A minibinder for a DUF3558 protein from Pseudonocardia

The target was a DUF3558 domain-containing protein from Pseudonocardia. Its site comprised a short helical stretch, the adjoining strands and several loops, with exposed hydrophobic side chains close to acidic ones. All structures and binding effects described here were computed, not measured.

Target sequence: MKLVWLLTFSIVLATTGCSSATVPGVGAPVESVSPVPAQGEPPRWAPSVRSPRDARGVPPCDVLSEEQIRELGFLPDTAVESINSTTQSCGWSSATDDTNPVGLEINSDSNLAALDIVHNLRETFARFEPTEVGGHPAIRADDLPDNGCALYIAIADHQGISIEYNAANRPLPDPCEIPRRMGAFILANLPPLT

Starting binder, 90 residues: MIKSFKYPFDIDKDKKSYSEIKEEVLDQGKEFFKELLEENGLSGKINLKEVQFLPRVVRLPDGSLKGTLSAAYIDENGEYKTIKIEQILK

Modelled complex:
Amino acid sequence: MKLVWLLTFSIVLATTGCSSATVPGVGAPVESVSPVPAQGEPPRWAPSVRSPRDARGVPPCDVLSEEQIRELGFLPDTAVESINSTTQSCGWSSATDDTNPVGLEINSDSNLAALDIVHNLRETFARFEPTEVGGHPAIRADDLPDNGCALYIAIADHQGISIEYNAANRPLPDPCEIPRRMGAFILANLPPLT
Amino acid sequence: MIKSFKYPFDIDKDKKSYSEIKEEVLDQGKEFFKELLEENGLSGKINLKEVQFLPRVVRLPDGSLKGTLSAAYIDENGEYKTIKIEQILK
Repeated sequence: MKLVWLLTFSIVLATTGCSSATVPGVGAPVESVSPVPAQGEPPRWAPSVRSPRDARGVPPCDVLSEEQIRELGFLPDTAVESINSTTQSCGWSSATDDTNPVGLEINSDSNLAALDIVHNLRETFARFEPTEVGGHPAIRADDLPDNGCALYIAIADHQGISIEYNAANRPLPDPCEIPRRMGAFILANLPPLT
Repeated sequence: MIKSFKYPFDIDKDKKSYSEIKEEVLDQGKEFFKELLEENGLSGKINLKEVQFLPRVVRLPDGSLKGTLSAAYIDENGEYKTIKIEQILK
């Protein structure tokens, strides 16, 4: 409800803000507002993370124990890590169905909140559903609603994870069960952001 | 309105993990995105460092894989635009 007011306020400011005597604080956020935000940039959509976690320096294949990987139905010995300058990822093969690998990506160095990038791209998904995992903001966003689930979870304001899980051949009763459980394990395993 | 483009990704999917395939979708899709900008006279008008890229690899019901790169950018008029570059892998 209060967020709607902020958007309305922005419109009014456009008509009077030319007066240079601008003091940030008319609906403006905490930092000194940069004088001119990029035009066409959407407002921040993602809510703040109330209990932020820290994934910096955590190898993606180590964020879950072998017991947790087995409990989720995957094979710890099949872990394949991929690291580049901006993202870190790990994938595991299924214990019971080789066509259902799970992929984890950690983004711990983002200029935008991870959920804002998904929201900005929401039209490119067949499904876009805001949700929660372990009290953290999350989005289900994928193209195969009955066969799998892609789940994006904010672990901190500028850190996020994505979990992608597919069962290629038939509908799943709850395709997001595995991504939610994996996300909950990860959130419990990561240290608090200080 | 979203624009969708087909792009024949060159990925040896049988020898790569899911994460490696997604990384190649990102890399090849970025290069194609740059070509699209050049073809439309937008090279140098779009700040590539501010483009938001999101690669995806999706297994379809018939067992095939689809690679997708979604991109959001600010156009020359300051508006956010989105495109999708995608193709069945093999």

In the starting model, Q52, L54, R56, V58 and R59 of the binder's second strand ran across the target from I117 and N120, past L121, F125 and D143, to N166. Binder S70 and A72, on the third strand, met target L121, while K22 on the binder's helix formed salt bridges with target E105 and E164.

The first design combined K22N, R59L and G78K, and predicted binding was reduced. N22 made neither of the lysine's salt bridges, and L59 kept contact with target N166 but lost A168. Position 78 still only grazed the target. Removing a positive charge from beside the glutamates was a plausible cost, although the binder also adopted a different pose, which obscured the cause.

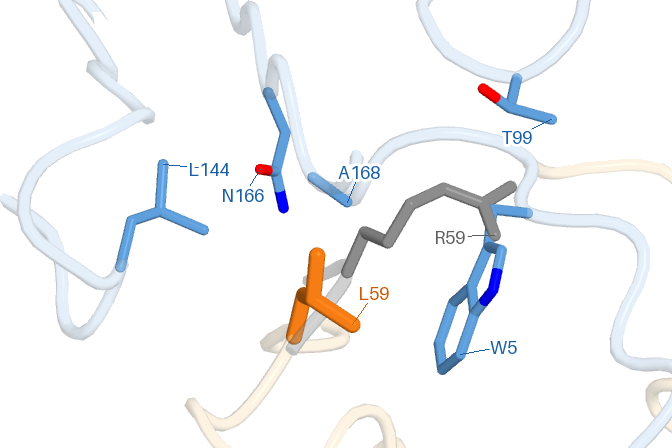
Binder R59L near target T99, N166 and A168, with the old side chain in gray, the new one in orange and target residues in blue. Each close-up shows one of several predicted models, with close polar atoms joined by dashes; the text goes by what most predictions agree on, which may be fewer bonds.

F5Y, L60R and T68I together were predicted to be beneficial, and this became the best design so far. None of the original residues had a steady target contact. Now Y5 on the first strand brushed target T8 and F9, R60 brushed L144 and N169, and I68 brushed D143. The binder shifted, and its Y80 exchanged target E41 for N120. These light contacts did not clearly explain the gain, and no single mutation could be credited.

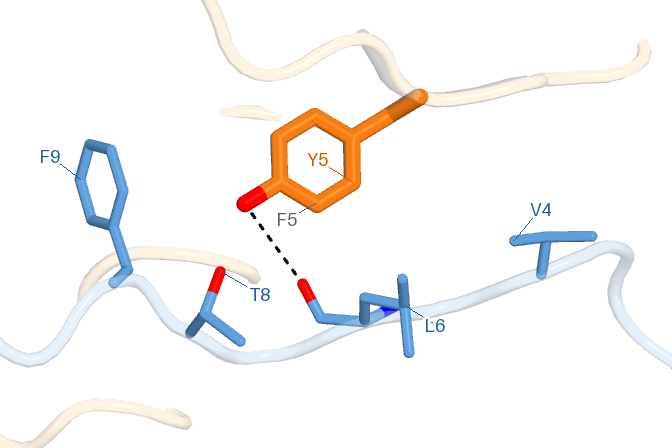
Binder F5Y near target T8 and F9, with the old binder laid onto the new pose.

With R59N, Y73M and E76Q added to that design, computed binding went down. Binder R59 had hydrogen bonded to the backbone of target T99 and, through its own backbone, to N166. The shorter N59 bonded to target N100 instead, suggesting that a polar group alone did not replace arginine's reach. M73, on the third strand, also lost the tyrosine's contact with target F9, while loop position 76 stayed out of contact.

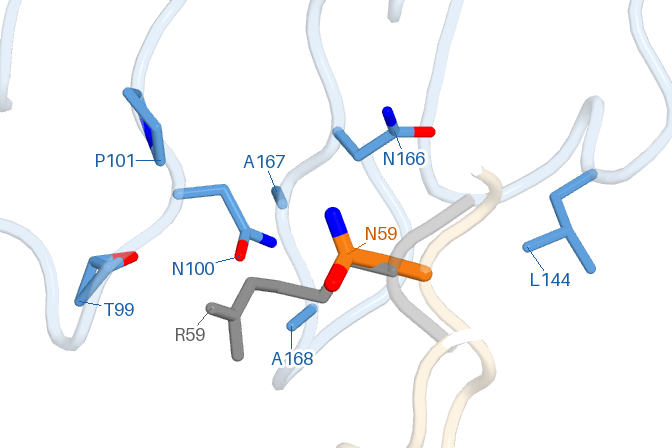
Binder R59N among target T99, N100, N166 and A168.

The combination of F33M, E39K and K84R was predicted to destabilize the complex severely. On the fourth strand, R84 preserved the lysine's hydrogen bond to the target T124 backbone and its salt bridge with D143, but no longer rested against T124. On the binder's helix, K39 lost faint contacts with target W5 and L7, and position 33 remained free. Binder R59 also lost its backbone bond to target N166, and Q52 left L112. These scattered changes did not readily explain so large an effect.

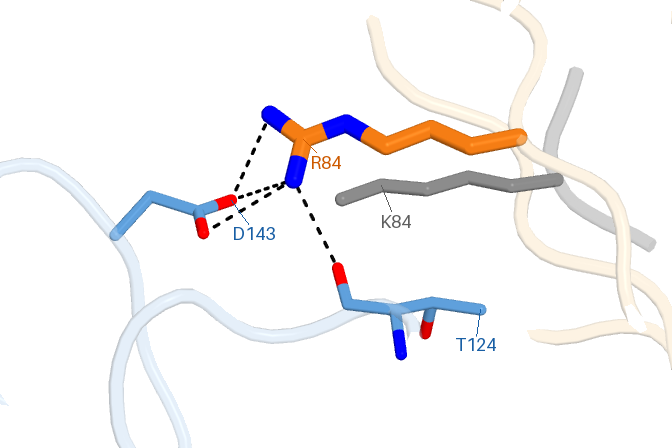
Binder K84R beside target T124 and D143.

K3R with Q52N had a negative predicted effect. Binder Q52 had lain against target L112 and I117 while hydrogen bonding to N120. Asparagine, one methylene shorter, retained the bond and I117 but lost L112. On the first strand, R3 lost the lysine's contact with target T8. Both mutations preserved the chemical class of the side chain, yet either could have loosened the fit.

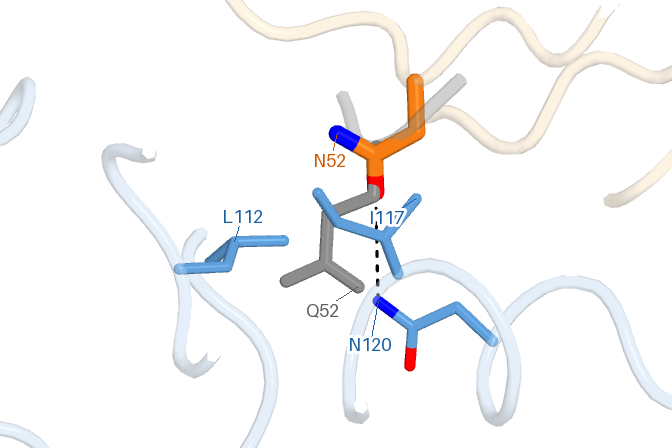
Binder Q52N beside target L112, I117 and N120.

The pair K6R and I74L was predicted to be neutral and was not carried forward. R6 gave up a faint contact with target W5, whereas L74, on the third strand, gained one with G40. These peripheral changes either mattered little or offset each other.

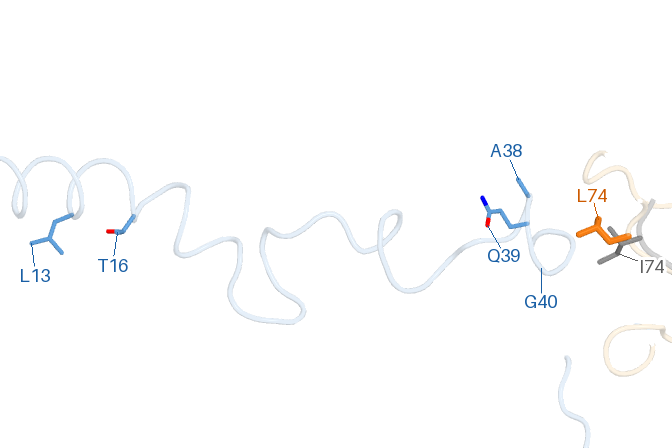
Binder I74L near target A38, Q39 and G40.

When L54V and R56M were introduced, computed binding fell sharply. Binder R56 had hydrogen bonded to the target T124 backbone, lain against F125 and formed a salt bridge with D143. Methionine still reached F125 and also met D142, but lacked the charge and hydrogen bond donors for the polar interactions. The smaller V54 kept target L121 and exchanged F125 for Y152. The lost arginine was a likely cause, though the valine may have contributed.

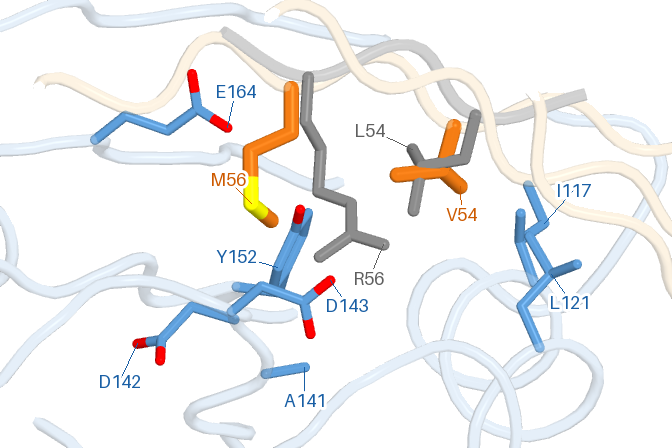
Binder R56M and L54V near target L121, D142, D143 and Y152.

F32K and R59Q were predicted to be deleterious as a pair. Q59 touched target N100 but made neither the T99 nor the N166 hydrogen bond, so glutamine did not reproduce arginine's interactions. K32, on the binder's helix, also lost the phenylalanine's aromatic contact with target W5.

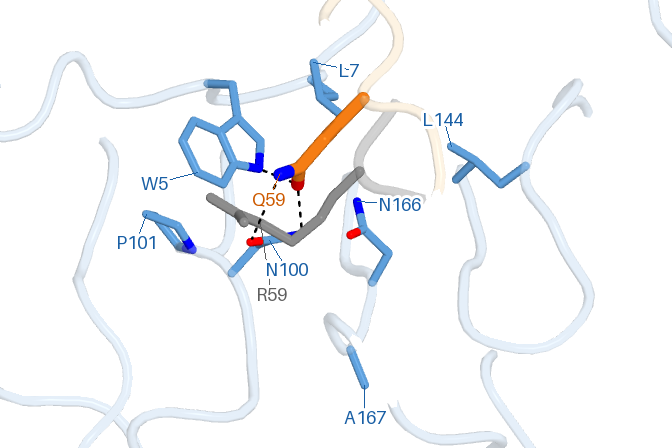
Binder R59Q near target N100, P101 and N166.

Predicted binding was reduced by Q52F with D75F. F52 stayed against target I117 but lost L112 and, having no side-chain amide, the hydrogen bond to N120. Position 75, on the third strand, made no steady contact before or after. Position 52 thus appeared to suit a side chain offering both hydrocarbon surface and a polar tip.

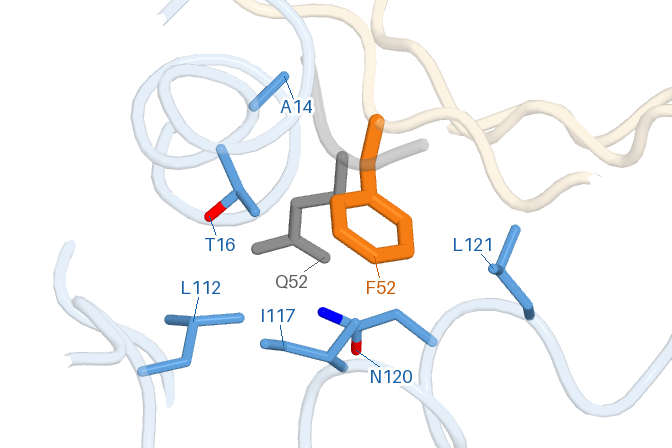
Binder Q52F beside target L112, I117 and N120.

A design carrying K6L, N40Y and L54F was predicted to destabilize the complex. F54 retained the leucine's contacts with target L121 and F125 and added I117, V118 and Y152. Meanwhile, L6 lost a slight contact with target W5, and Y40 on the binder's helix lost L7. The broader hydrophobic contact brought no net benefit, perhaps because the ring altered how the strand sat on the target.

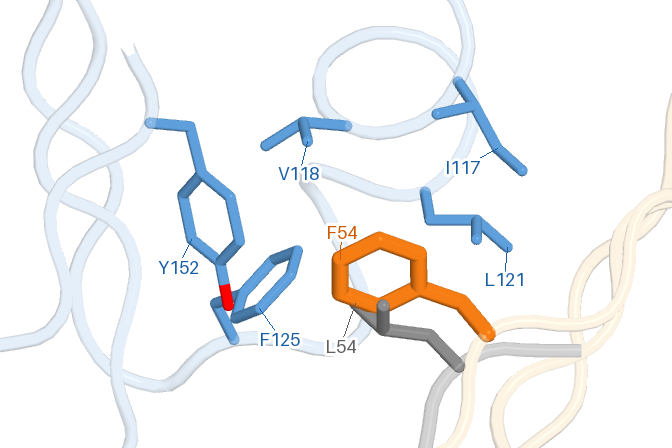
Binder L54F among target I117, V118, L121, F125 and Y152.

For L54Y with P61F, the predicted effect was negative. Y54 kept target L121 and F125 and both touched and hydrogen bonded to Y152. In the loop after the second strand, F61 lay against target N147, N169, R170 and P171, where proline had made only glancing contacts. However, binder Q52 lost target L112 and I117. The larger residues may have displaced the strand, or removing proline may have made the loop less well organized.

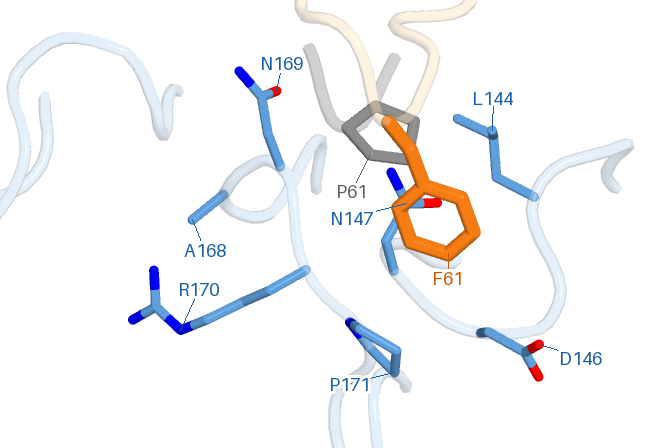
Binder P61F near target N147, N169, R170 and P171.

N40L and I74F left predicted binding essentially unchanged and were not retained. L40 lost the asparagine's contact with target L7, which therefore seemed dispensable. F74, like the isoleucine it replaced, found no steady partner.

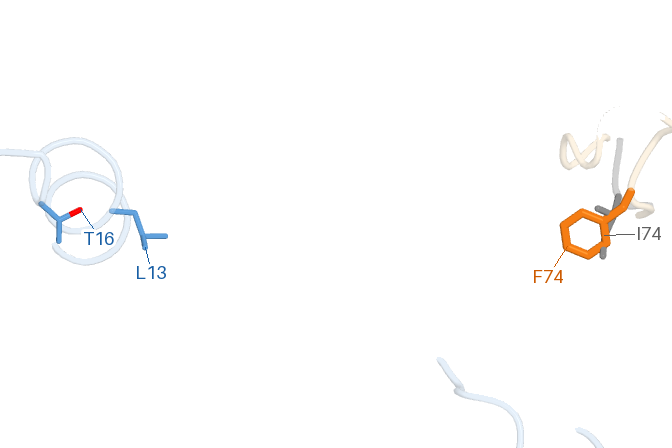
Binder I74F with target L13 and T16.

F53I with T82N was predicted to stabilize the complex, giving a new best design so far. On the fourth strand, T82 had simply rested against target L121. N82 kept that contact, added E123 and T124, and hydrogen bonded to the backbone of N120 and E123. An amide is well suited to backbone groups left exposed toward the end of a helix, which offered a plausible explanation. The contribution of I53, which traded a faint contact with target I117 for equally faint ones with W5 and L7, could not be separated.

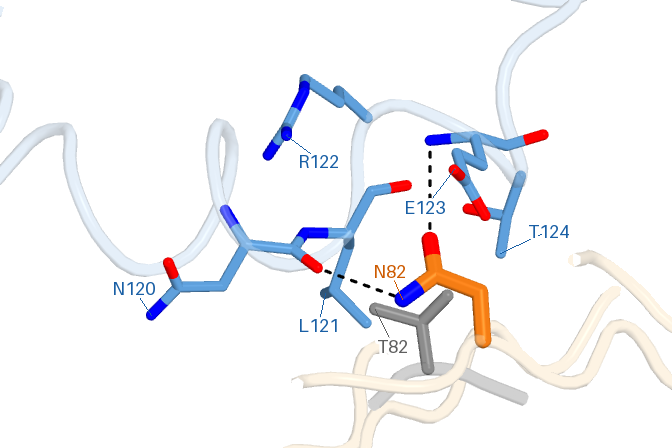
Binder T82N beside target N120, L121, E123 and T124.

On this new background, L48A and R56L were predicted to be strongly deleterious. L56 lost all of the arginine's interactions with target T124, F125 and D143, and met E164, whose charge it could not complement. Binder N82 also lost target L121 and E123, suggesting that the disturbance spread across the sheet. The loop mutation L48A removed only a slight contact with target W5.

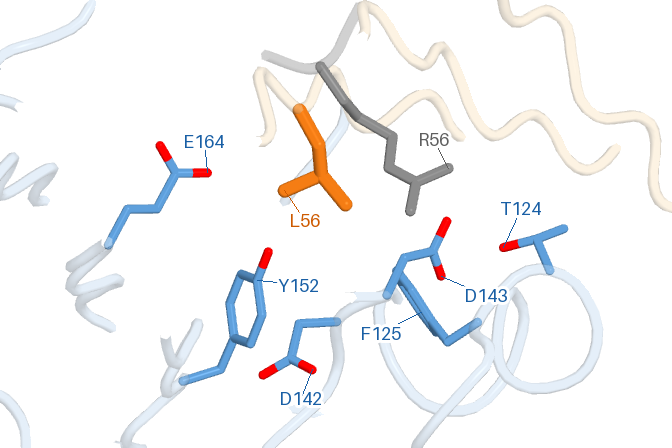
Binder R56L near target T124, F125, D143 and E164.

Computed binding went down steeply with M1R, V57H and R59W. Binder R59 had been hydrogen bonded to the target T99 backbone and, through its own backbone, to N147 and N166. The bulky W59 lost all of these and lay against target P101. R1 lost a faint contact with target E123, and H57 grazed E164 much as valine had. The binder's I2 and N82 also lost contacts with the target helix, consistent with a wider change in seating.

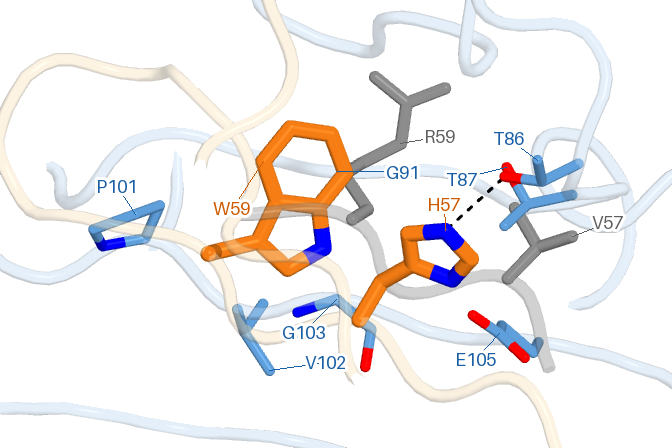
Binder R59W and V57H near target T86, T87, P101 and E105, with the old binder laid onto the new pose.

I2K with R56Y had a strongly negative predicted effect. Y56 still lay against target F125 and hydrogen bonded to D143, but the salt bridge and the bond to the T124 backbone were gone. A neutral hydrogen bond was apparently no substitute for the arginine's combined interactions. K2 may have added to the cost by losing the isoleucine's contacts with target E123 and T124.

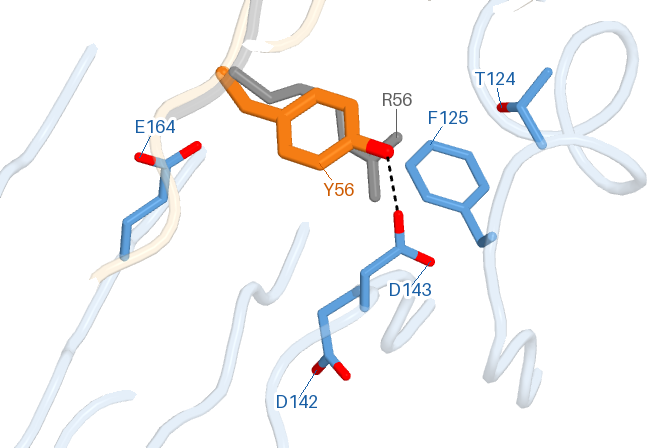
Binder R56Y beside target T124, F125 and D143.

K30T and I83M were predicted to be neutral and were not adopted. On the binder's helix, T30 exchanged the lysine's contact with target W5 for a faint one with F9. M83, on the fourth strand, grazed target T124 as isoleucine had. Neither position appeared to be a major anchor.

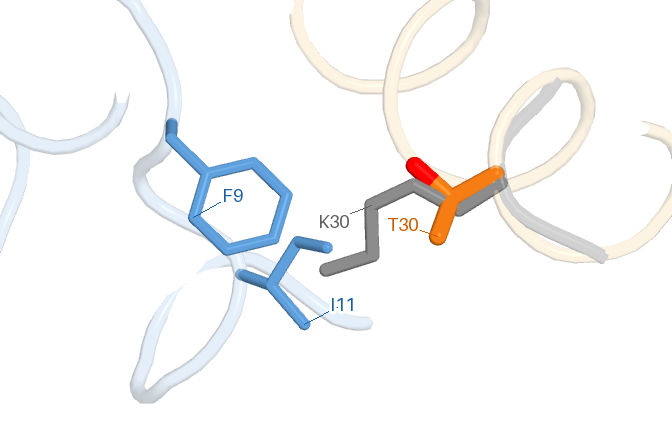
Binder K30T near target F9 and I11, with the old binder laid onto the new pose.

The best design overall carried F5Y, F53I, L60R, T68I and T82N. Its predicted binding was improved over the start, and its interface was modelled with confidence.

Final binder sequence: MIKSYKYPFDIDKDKKSYSEIKEEVLDQGKEFFKELLEENGLSGKINLKEVQILPRVVRRPDGSLKGILSAAYIDENGEYKNIKIEQILK

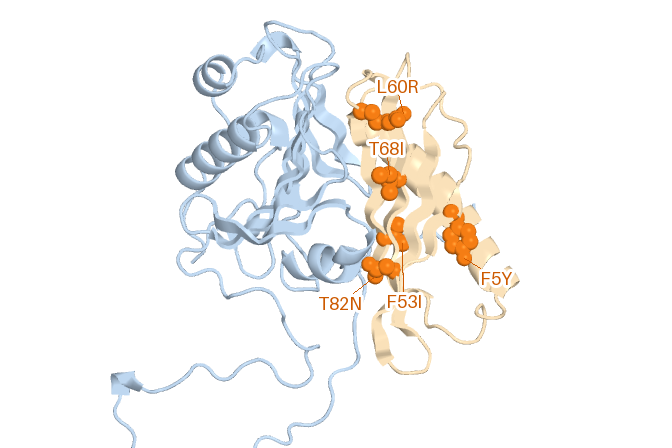
The final complex, with the target in pale blue, the binder in pale orange and side chains that differ from the start as orange spheres.

Because every design changed several residues and the binder moved each time, preferences at single positions remained inferences. The predictions most clearly favored arginine at binder position 56, joining the target's T124 backbone, F125 and D143, and at position 59, reaching the T99 backbone. Every design replacing R56 suffered a large predicted loss, and every design replacing R59 also fared worse. At binder position 54, a medium-sized leucine was favored against target L121 and its aromatic neighbors, over valine, phenylalanine or tyrosine. Glutamine suited position 52 beside target N120, and asparagine at 82 supplied backbone hydrogen bonds along the same helix. With less certainty, the predictions favored lysines at binder positions 22 and 84, facing target E105 and E164 and target D143, respectively.

The changes to avoid were removing these positive charges, shortening side chains that bridged neighboring target residues, and placing aromatic rings along the second strand, even when they added contacts. Binder positions 30, 74 and 83 tolerated the substitutions tried. Overall, the predictions favored a closely fitted hydrophobic center on target L121, bordered by amides that bonded to the target's helix and long basic side chains that reached its carboxylates and backbone.